# Mutations in a minibinder designed against general stress protein 13

Target, general stress protein 13 from Spiroplasma: MYDKNNKIIVKITNITPYGAFCRAERADGLIHISEVSDYFVKDIKDFFDIGDEIEVDVLDFNIVRKHLKLSYKNCHPELLKNDDKEIQEIKTAFQNLNKKQNKTDNIENINKINENE

Starting minibinder: MSEEQFEMMIESVKDYSKKPETKEKMLNFYEMFLEYEKNGKNEDLTEWLSKEEIKKLKEVFEKDFLGLN

Computed backbone of the complex, before any changes:
């Protein structure tokens, strides 16, 4: 249920300069400020409001105390420094597909980006 | 702050004290304690922590993050 690397939905219950406290169905948790983003975080309130329901990654679960260590950035590749490189590689691959004259995946290129909206 | 939330915060200081990638964020937070001691106030701390909680949390940072004692 709260295994490492599971994605769960939690509700923000308190926001502090140190981190965001959360409630899951059977446990309470904390998103440490370093788990909000690998980049500079001016104010955690730029990311969350109290009452928000957000997706987070489970880093650890203390079953005795029912405390979750949670990560927001692991659900948002743009907030991880490693993913800047991957985003650039995807952009480069897309540019290369546009230069191919044959086998155009014309409409499928847009759908392959997998944008939901 | 609730006792449960404060306990989770204390636990997280130990968890994040040894990770080099968190050092800058942890130091920035510790600077709030230093400002509080220097000026007798820091609204970023006092809006969510009592005086007793500030004292305890600072001691935990000094022990677990800075290795003082």
């Amino acid at each position: 249920m709260y295994d490492k690397n599971n994605k769960i939905i939690v509700k923000i219950t308190n926001i502090t300069p140190y981190g965001a406290f959360c409630r899951a169905e059977r446990a309470d948790g904390l998103i440490h400020i370093s788990e909000v983003s690998d980049y500079f975080v001016k104010d955690i309130k730029d990311f969350f409001d109290i009452g928000d329901e957000i997706e987070v990654d489970v880093l650890d679960f203390n079953i005795v105390r029912k405390h979750l260590k949670l990560s927001y950035k692991n659900c948002h590749p743009e907030l991880l420094k490693n993913d800047d490189k991957e985003i650039q590689e995807i952009k480069t691959a897309f540019q290369n597909l546009n230069k191919k004259q044959n086998k155009t995946d014309n409409i499928e290129n847009i759908n392959k980006i997998n944008e939901n909206e | 702050m609730s006792e449960e939330q404060f306990e989770m915060m204390i636990e997280s200081v130990k968890d994040y004290s040894k990770k080099p990638e968190t050092k800058e964020k942890m130091l920035n937070f510790y600077e709030m304690f230093l400002e509080y001691e220097k000026n007798g106030k820091n609204e970023d701390l006092t809006e969510w922590l009592s005086k007793e909680e500030i004292k305890k949390l600072k001691e935990v940072f000094e022990k677990d993050f800075l290795g003082l004692n």

All structures were computer models, and all effects on binding were predicted from them rather than measured.

## The amino terminus and helix 1

The first design, M1Y, replaced the binder's terminal methionine, which lay against target Phe21. The complex was predicted to be less stable than the parent's. Tyr1 kept no consistent contact with the target, suggesting that the rigid ring did not settle where the flexible methionine had.

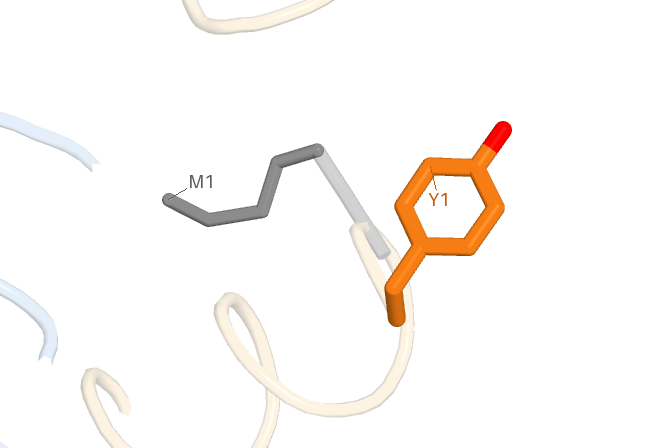
M1Y, with the old binder laid onto the new pose, the old side chain gray and the new one orange; target residues, blue in close-ups, are too distant to be drawn. Only one of the repeated predictions is pictured each time, with dashes for its possible hydrogen bonds; the discussion ignores those that don't recur across predictions.

E7S and M8Q were introduced together in helix 1. Binder Glu7 had touched target Arg65 and His67, forming a salt bridge with the arginine, while Met8 lay across target Phe21, Asp28, Gly29 and His67. The predicted effect on binding was strongly unfavorable. No reliable binding arrangement emerged. Losing the ion pair or making the methionine site polar could each have been responsible.

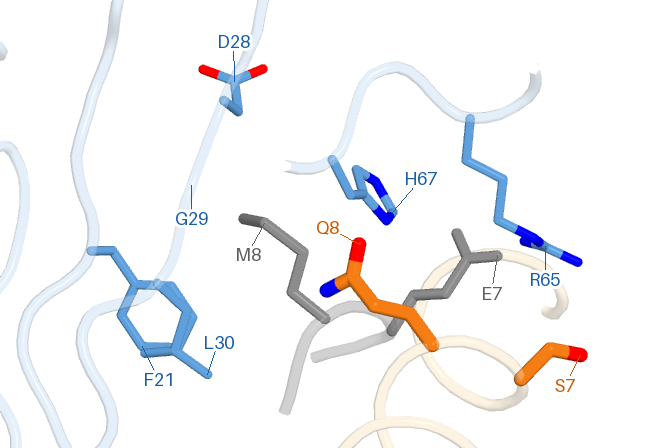
E7S and M8Q, laid onto the earlier design's pose, near target Phe21, Asp28, Gly29, Arg65 and His67.

## Helix 2 and the amino terminus

F29Q and M32I altered helix 2, where binder Phe29 rested against target Pro17 and Tyr18 and Met32 had no regular target partner. This design was expected to bind less strongly than the parent. Gln29 still touched target Tyr18 and hydrogen-bonded to its backbone, but lost Pro17, which Ile32 only grazed. The new bond may not have repaid the loss of ring packing, although the mutations were not separated.

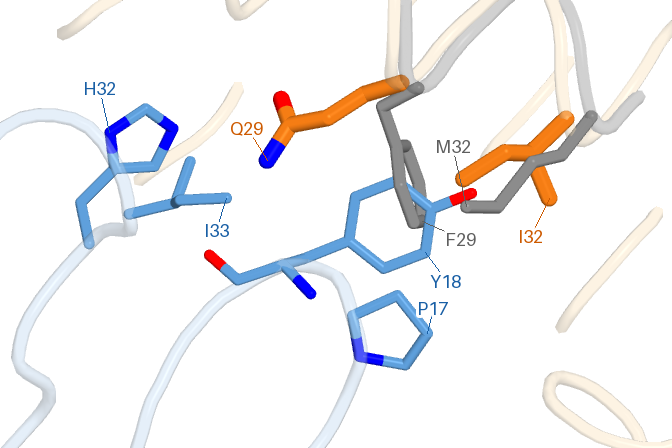
F29Q and M32I near target Pro17, Tyr18, His32 and Ile33.

M1F placed a phenyl ring at the terminus, where methionine had met target Phe21. The modelled complex appeared less stable than the parent's. Phe1 retained target Phe21 and also reached Thr16, so the contacts did not explain the loss. Neither aromatic residue had suited this position.

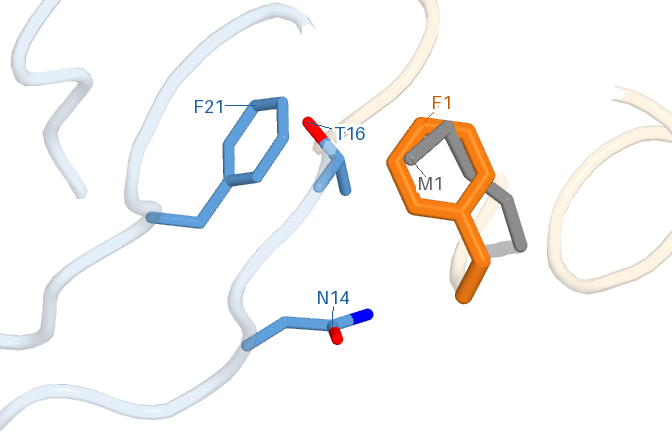
M1F near target Asn14, Thr16 and Phe21.

## Along helices 1 and 2

Y16K was paired with T22S. In helix 1, binder Tyr16 lay against target His32 and Glu35 and hydrogen-bonded to the glutamate; in helix 2, Thr22 touched target Ser34. The computed effect on binding was highly unfavorable. The binder could not be placed with confidence. Lysine might in principle pair with target Glu35, but it lacks tyrosine's flat packing surface, and the methyl group of Thr22 was lost too.

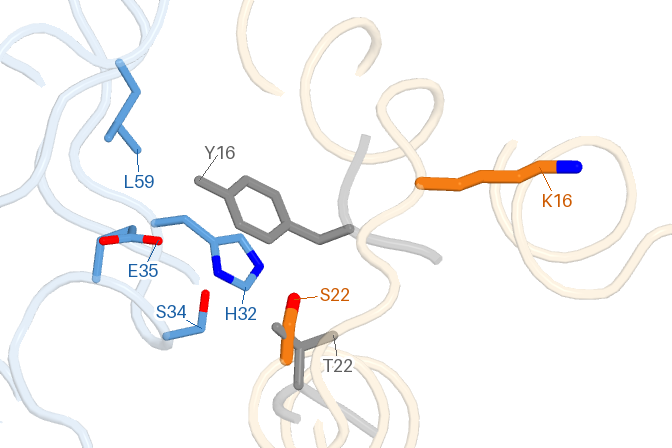
Y16K and T22S near target His32, Ser34, Glu35 and Leu59.

M8R alone replaced the methionine spanning target Phe21, Asp28, Gly29 and His67. The design was predicted to bind far less strongly than the parent. Its position on the target was left uncertain. Despite the nearby target Asp28, this site probably needed a nonpolar side chain, a reading also consistent with the design containing M8Q.

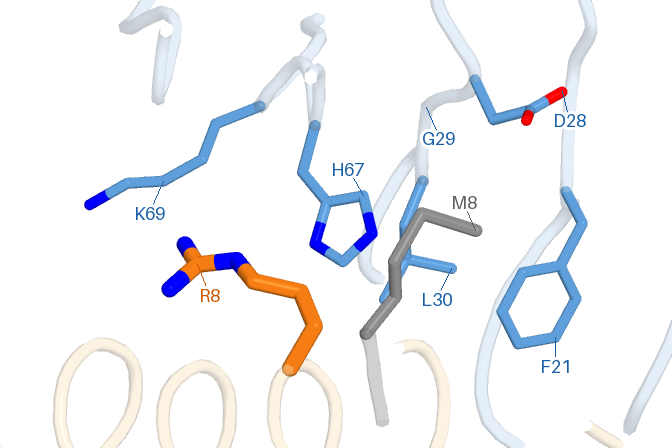
M8R, laid onto the earlier design's pose, near target Phe21, Asp28, Gly29 and His67.

Y16H and K25E replaced the tyrosine beside target His32 and Glu35 and a helix 2 lysine that touched target Ile33 and Ser34 and hydrogen-bonded to the Ser37 backbone. The predicted complex was much less stable than the parent's. No dependable model of binding resulted. Histidine has a shorter reach than tyrosine, and glutamate cannot donate lysine's hydrogen bond, so either mutation could have mattered.

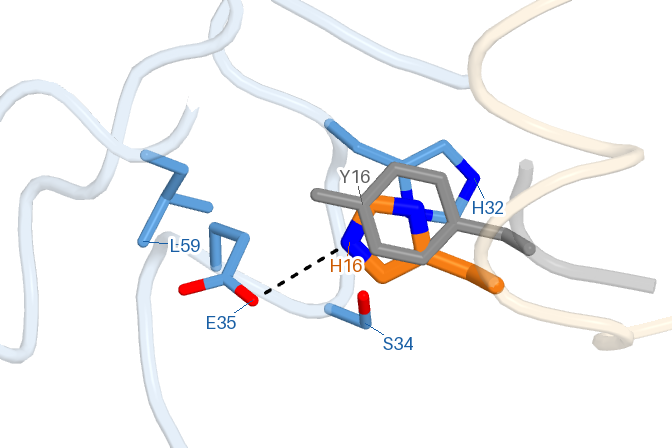
Y16H near target His32, Ser34, Glu35 and Leu59.

S12V and M26I changed two binder residues that touched target Tyr18: Ser12 in helix 1, which also hydrogen-bonded to it, and Met26 in helix 2. The prediction for binding was strongly unfavorable. The binder's placement was unresolved. Valine removed the serine hydroxyl, and both new side chains branch near the backbone, which may have crowded target Tyr18.

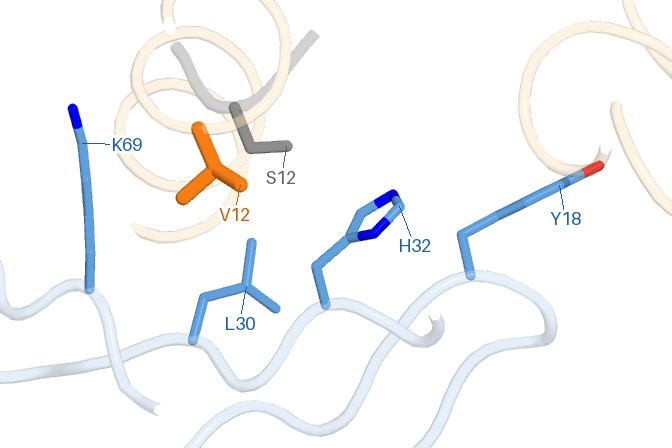
S12V near target Tyr18, Leu30, His32 and Lys69.

K25Y exchanged the lysine that contacted target Ile33, Ser34 and the Ser37 backbone. The design was predicted to bind far more strongly than the parent and became the new parent. Tyr25 kept target Ile33 and Ser34, extended to Phe40 and Val41, and hydrogen-bonded to the Val41 backbone. Nearby, binder Glu24 met target Phe40, Tyr16 reached target Lys69, and Thr22 shifted from target Ser34 to His32. Tyrosine probably suited this loop because its ring covered hydrophobic surface while its hydroxyl could engage the main chain.

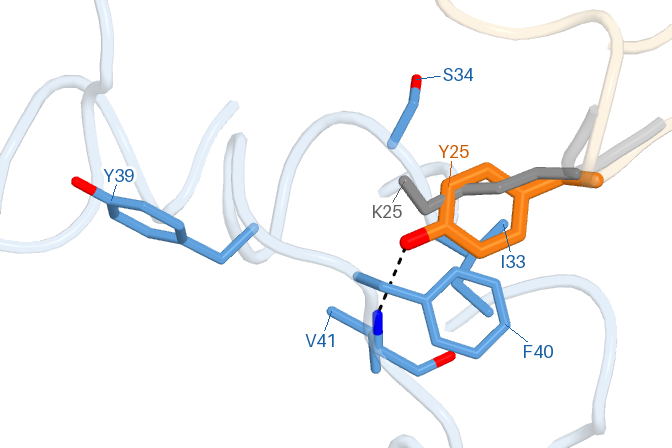
K25Y, with the old binder laid onto the new pose, near target Ile33, Ser34, Tyr39, Phe40 and Val41.

## Charged and aromatic contacts

E4D shortened a helix 1 glutamate that touched and hydrogen-bonded to target His67 while lying near the like-charged Asp28. The modelled complex appeared about as stable as the parent's, and the mutation was not kept. Asp4 preserved both the histidine contact and the charge mismatch, and binder Glu11 now rested against target His67. Side-chain length seemed to matter little here.

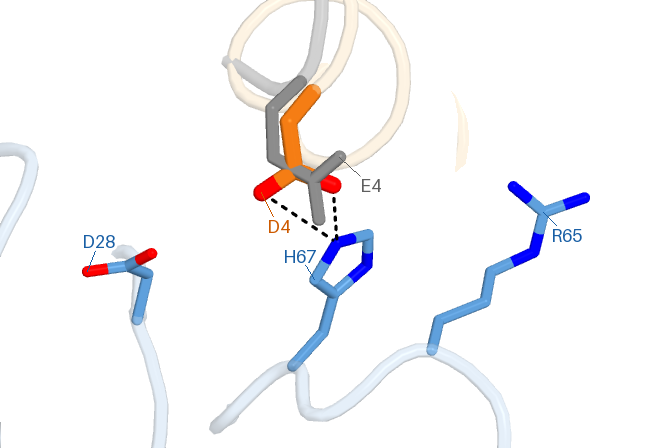
E4D near target Asp28, Arg65 and His67.

E7F and D15P removed two acids from helix 1: Glu7, salt-bridged to target Arg65, and Asp15, in marginal contact with target Lys69. The computed effect on binding was very unfavorable. No trustworthy arrangement was found. Proline lacks the amide hydrogen used in helical bonding and may have distorted the helix, though the lost salt bridge could also have contributed.

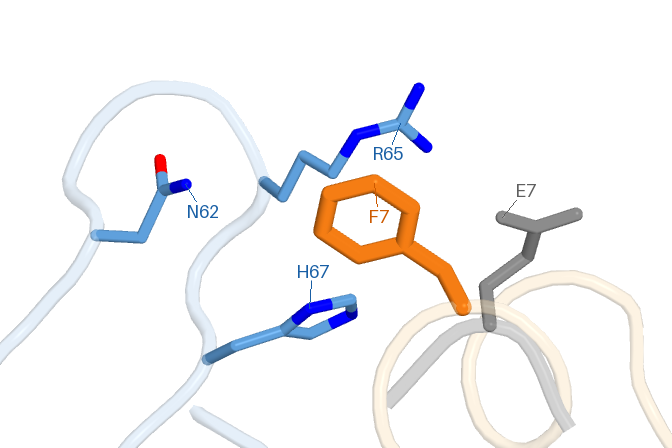
E7F near target Asn62, Arg65 and His67.

Y16K and Y25K replaced the binder tyrosines that contacted, respectively, target His32, Glu35 and Lys69 and target Ile33, Ser34, Phe40 and Val41. Binding was predicted to be far weaker than the parent's. Lys16 found no lasting partner, and Lys25 returned to target Ile33, Ser34 and the Ser37 backbone. The contacts of binder Thr22 and Glu24 and the backbone hydrogen bond between Ser12 and target Tyr18 disappeared, while binder Met32 met target Pro17. Undoing K25Y could itself explain a large loss, leaving the share of Y16K uncertain.

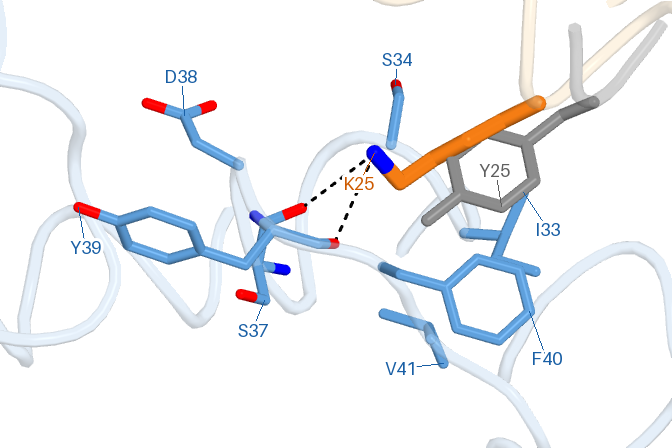
Y25K near target Ile33, Ser34, Ser37, Phe40 and Val41.

E7D shortened the acid paired with target Arg65. The complex was computed to be about as stable as the parent's, so Glu7 stayed. Asp7 lay against the arginine and kept the salt bridge, and binder Glu11 formed one with it as well. The flexible arginine apparently accommodated either acid.

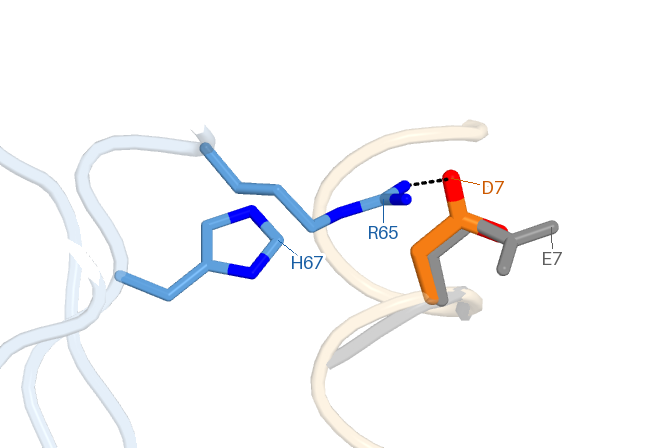
E7D near target Arg65 and His67.

E4S and Y16S replaced the glutamate near target Asp28 and His67 and the tyrosine against target His32, Glu35 and Lys69. The predicted effect on binding was strongly unfavorable. The modelling did not settle on a credible complex. Serine is too short to replace the ring's packing, and every design lacking Tyr16 had fared badly, though always with a second mutation present.

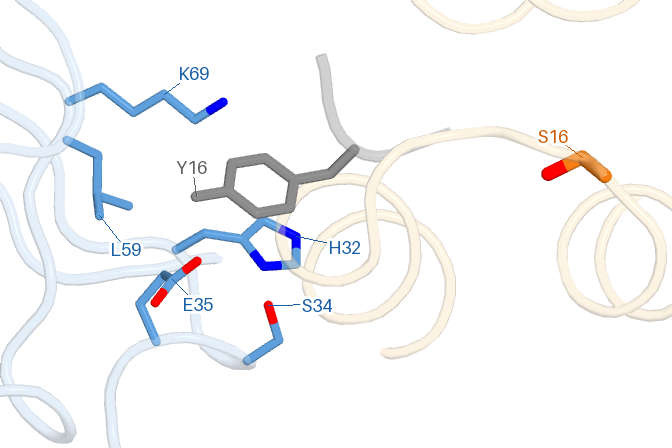
Y16S, laid onto the earlier design's pose, near target His32, Ser34, Glu35 and Lys69.

## The amino terminus and helices 2 and 3

E4S was next combined with M1S, changing the glutamate beside target Asp28 and His67 and the methionine on target Phe21. This design was expected to bind about as strongly as the parent, which was retained. Ser1 left the interface, while Ser4 hydrogen-bonded to target Asp28 and His67 without the charge mismatch. Binder Met8 gained target Leu30 and Glu11 paired with target Arg65, but Ser12 lost its backbone hydrogen bond to target Tyr18 and Val13 its packing there. Gains and losses may have cancelled. The tolerance of E4S here pointed to Y16S as the likelier cause of the preceding loss.

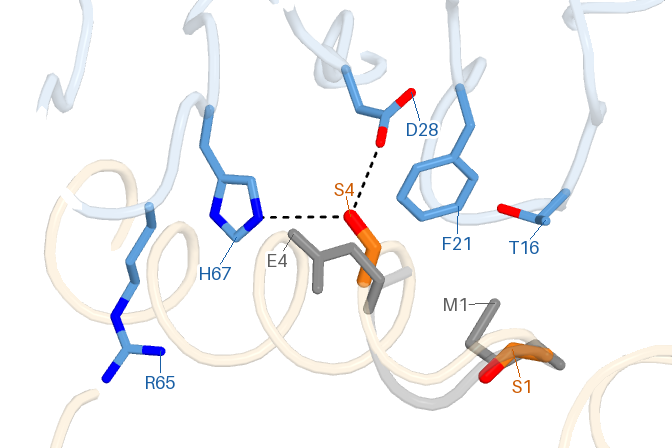
M1S and E4S near target Thr16, Phe21, Asp28, Arg65 and His67.

M1F and F29Y replaced the methionine touching target Phe21 and the phenylalanine touching target Pro17 and Tyr18. The predicted complex was much less stable than the parent's. Phe1 kept target Phe21, which binder Met9 also reached, whereas Tyr29 held target Tyr18 but lost Pro17, as Gln29 had. M1F had already been unfavorable alone in the starting design, so the added hydroxyl at position 29 may have been only part of the cause.

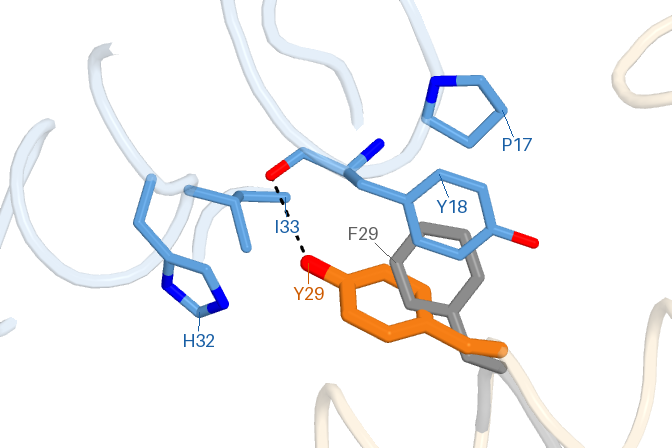
F29Y near target Pro17, Tyr18, His32 and Ile33.

T22A and D44Q changed binder Thr22, which rested on target His32, and Asp44 in helix 3, which grazed target Pro17. The predicted effect on binding was favorable, and this design became the parent. Ala22 only brushed target His32 and Ser34, and Gln44 remained marginal at Pro17. Binder Glu11 gained a salt bridge to target Arg65 and contact with His67, while Glu24 lost target Phe40 and Lys19 approached the like-charged target Lys69. The contacts did not clearly explain the gain; both new residues tend to favor helices, but neither was tested alone.

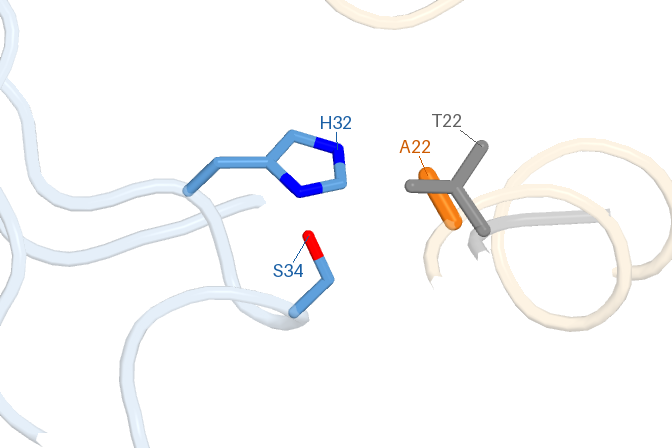
T22A near target His32 and Ser34.

N28R replaced a helix 2 asparagine that had no persistent target contact. The design was predicted to bind about as strongly as the parent and was not adopted. Arg28 reached target Phe40, but this probably peripheral contact brought no evident benefit.

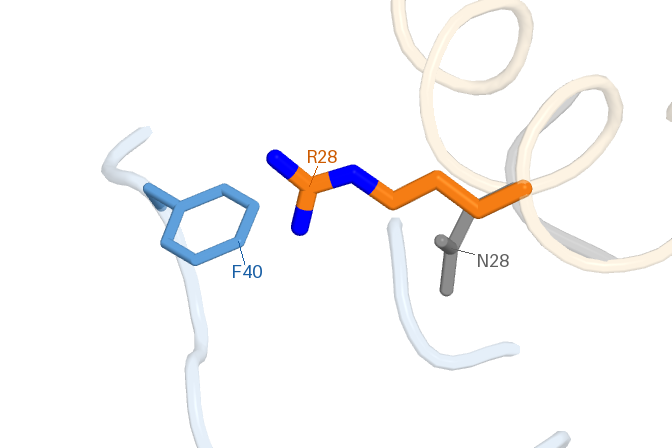
N28R near target Phe40.

## What the target favored

The best design carried T22A, K25Y and D44Q. It was predicted to bind far more strongly than the starting minibinder, through a confidently modelled interface.

Its sequence: MSEEQFEMMIESVKDYSKKPEAKEYMLNFYEMFLEYEKNGKNEQLTEWLSKEEIKKLKEVFEKDFLGLN

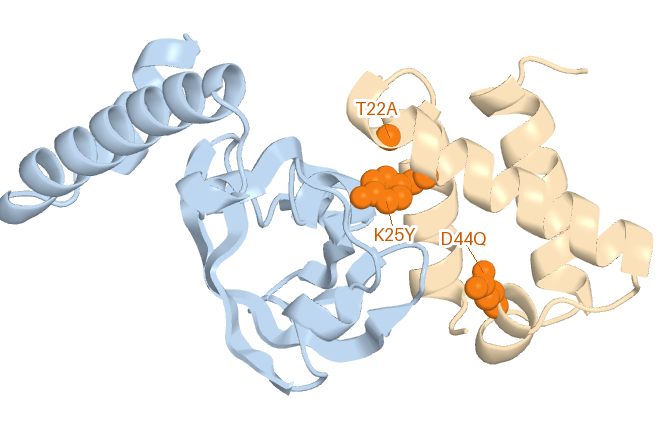
The whole final complex, with the target pale blue, the binder pale orange and side chains that differ from the start as orange spheres.

The predictions most clearly favored tyrosine at binder position 25, covering target Ile33, Ser34 and Phe40 and hydrogen-bonding to the Val41 backbone, and methionine at position 8, across target Phe21, Asp28, Gly29 and His67. Paired mutations gave less direct support for keeping Tyr16 against target His32, Glu35 and Lys69, the small polar Ser12 beside target Tyr18, and Phe29 over target Pro17 and Tyr18. Binder Met9, Val13 and Trp48 also surrounded target Tyr18 but were never varied.

Binder positions 4, 7 and 28 were more permissive: either acid served at 4 and 7, and arginine was tolerated at 28. In the best design, it was Glu11 that paired with target Arg65. Ala22 and Gln44 were favored as a pair. The predictions argued against aromatic residues at position 1 and arginine at position 8 and, less conclusively, against polar replacements at 8 and 29, loss of Tyr16, branched side chains at 12 and 26, and proline within helix 1.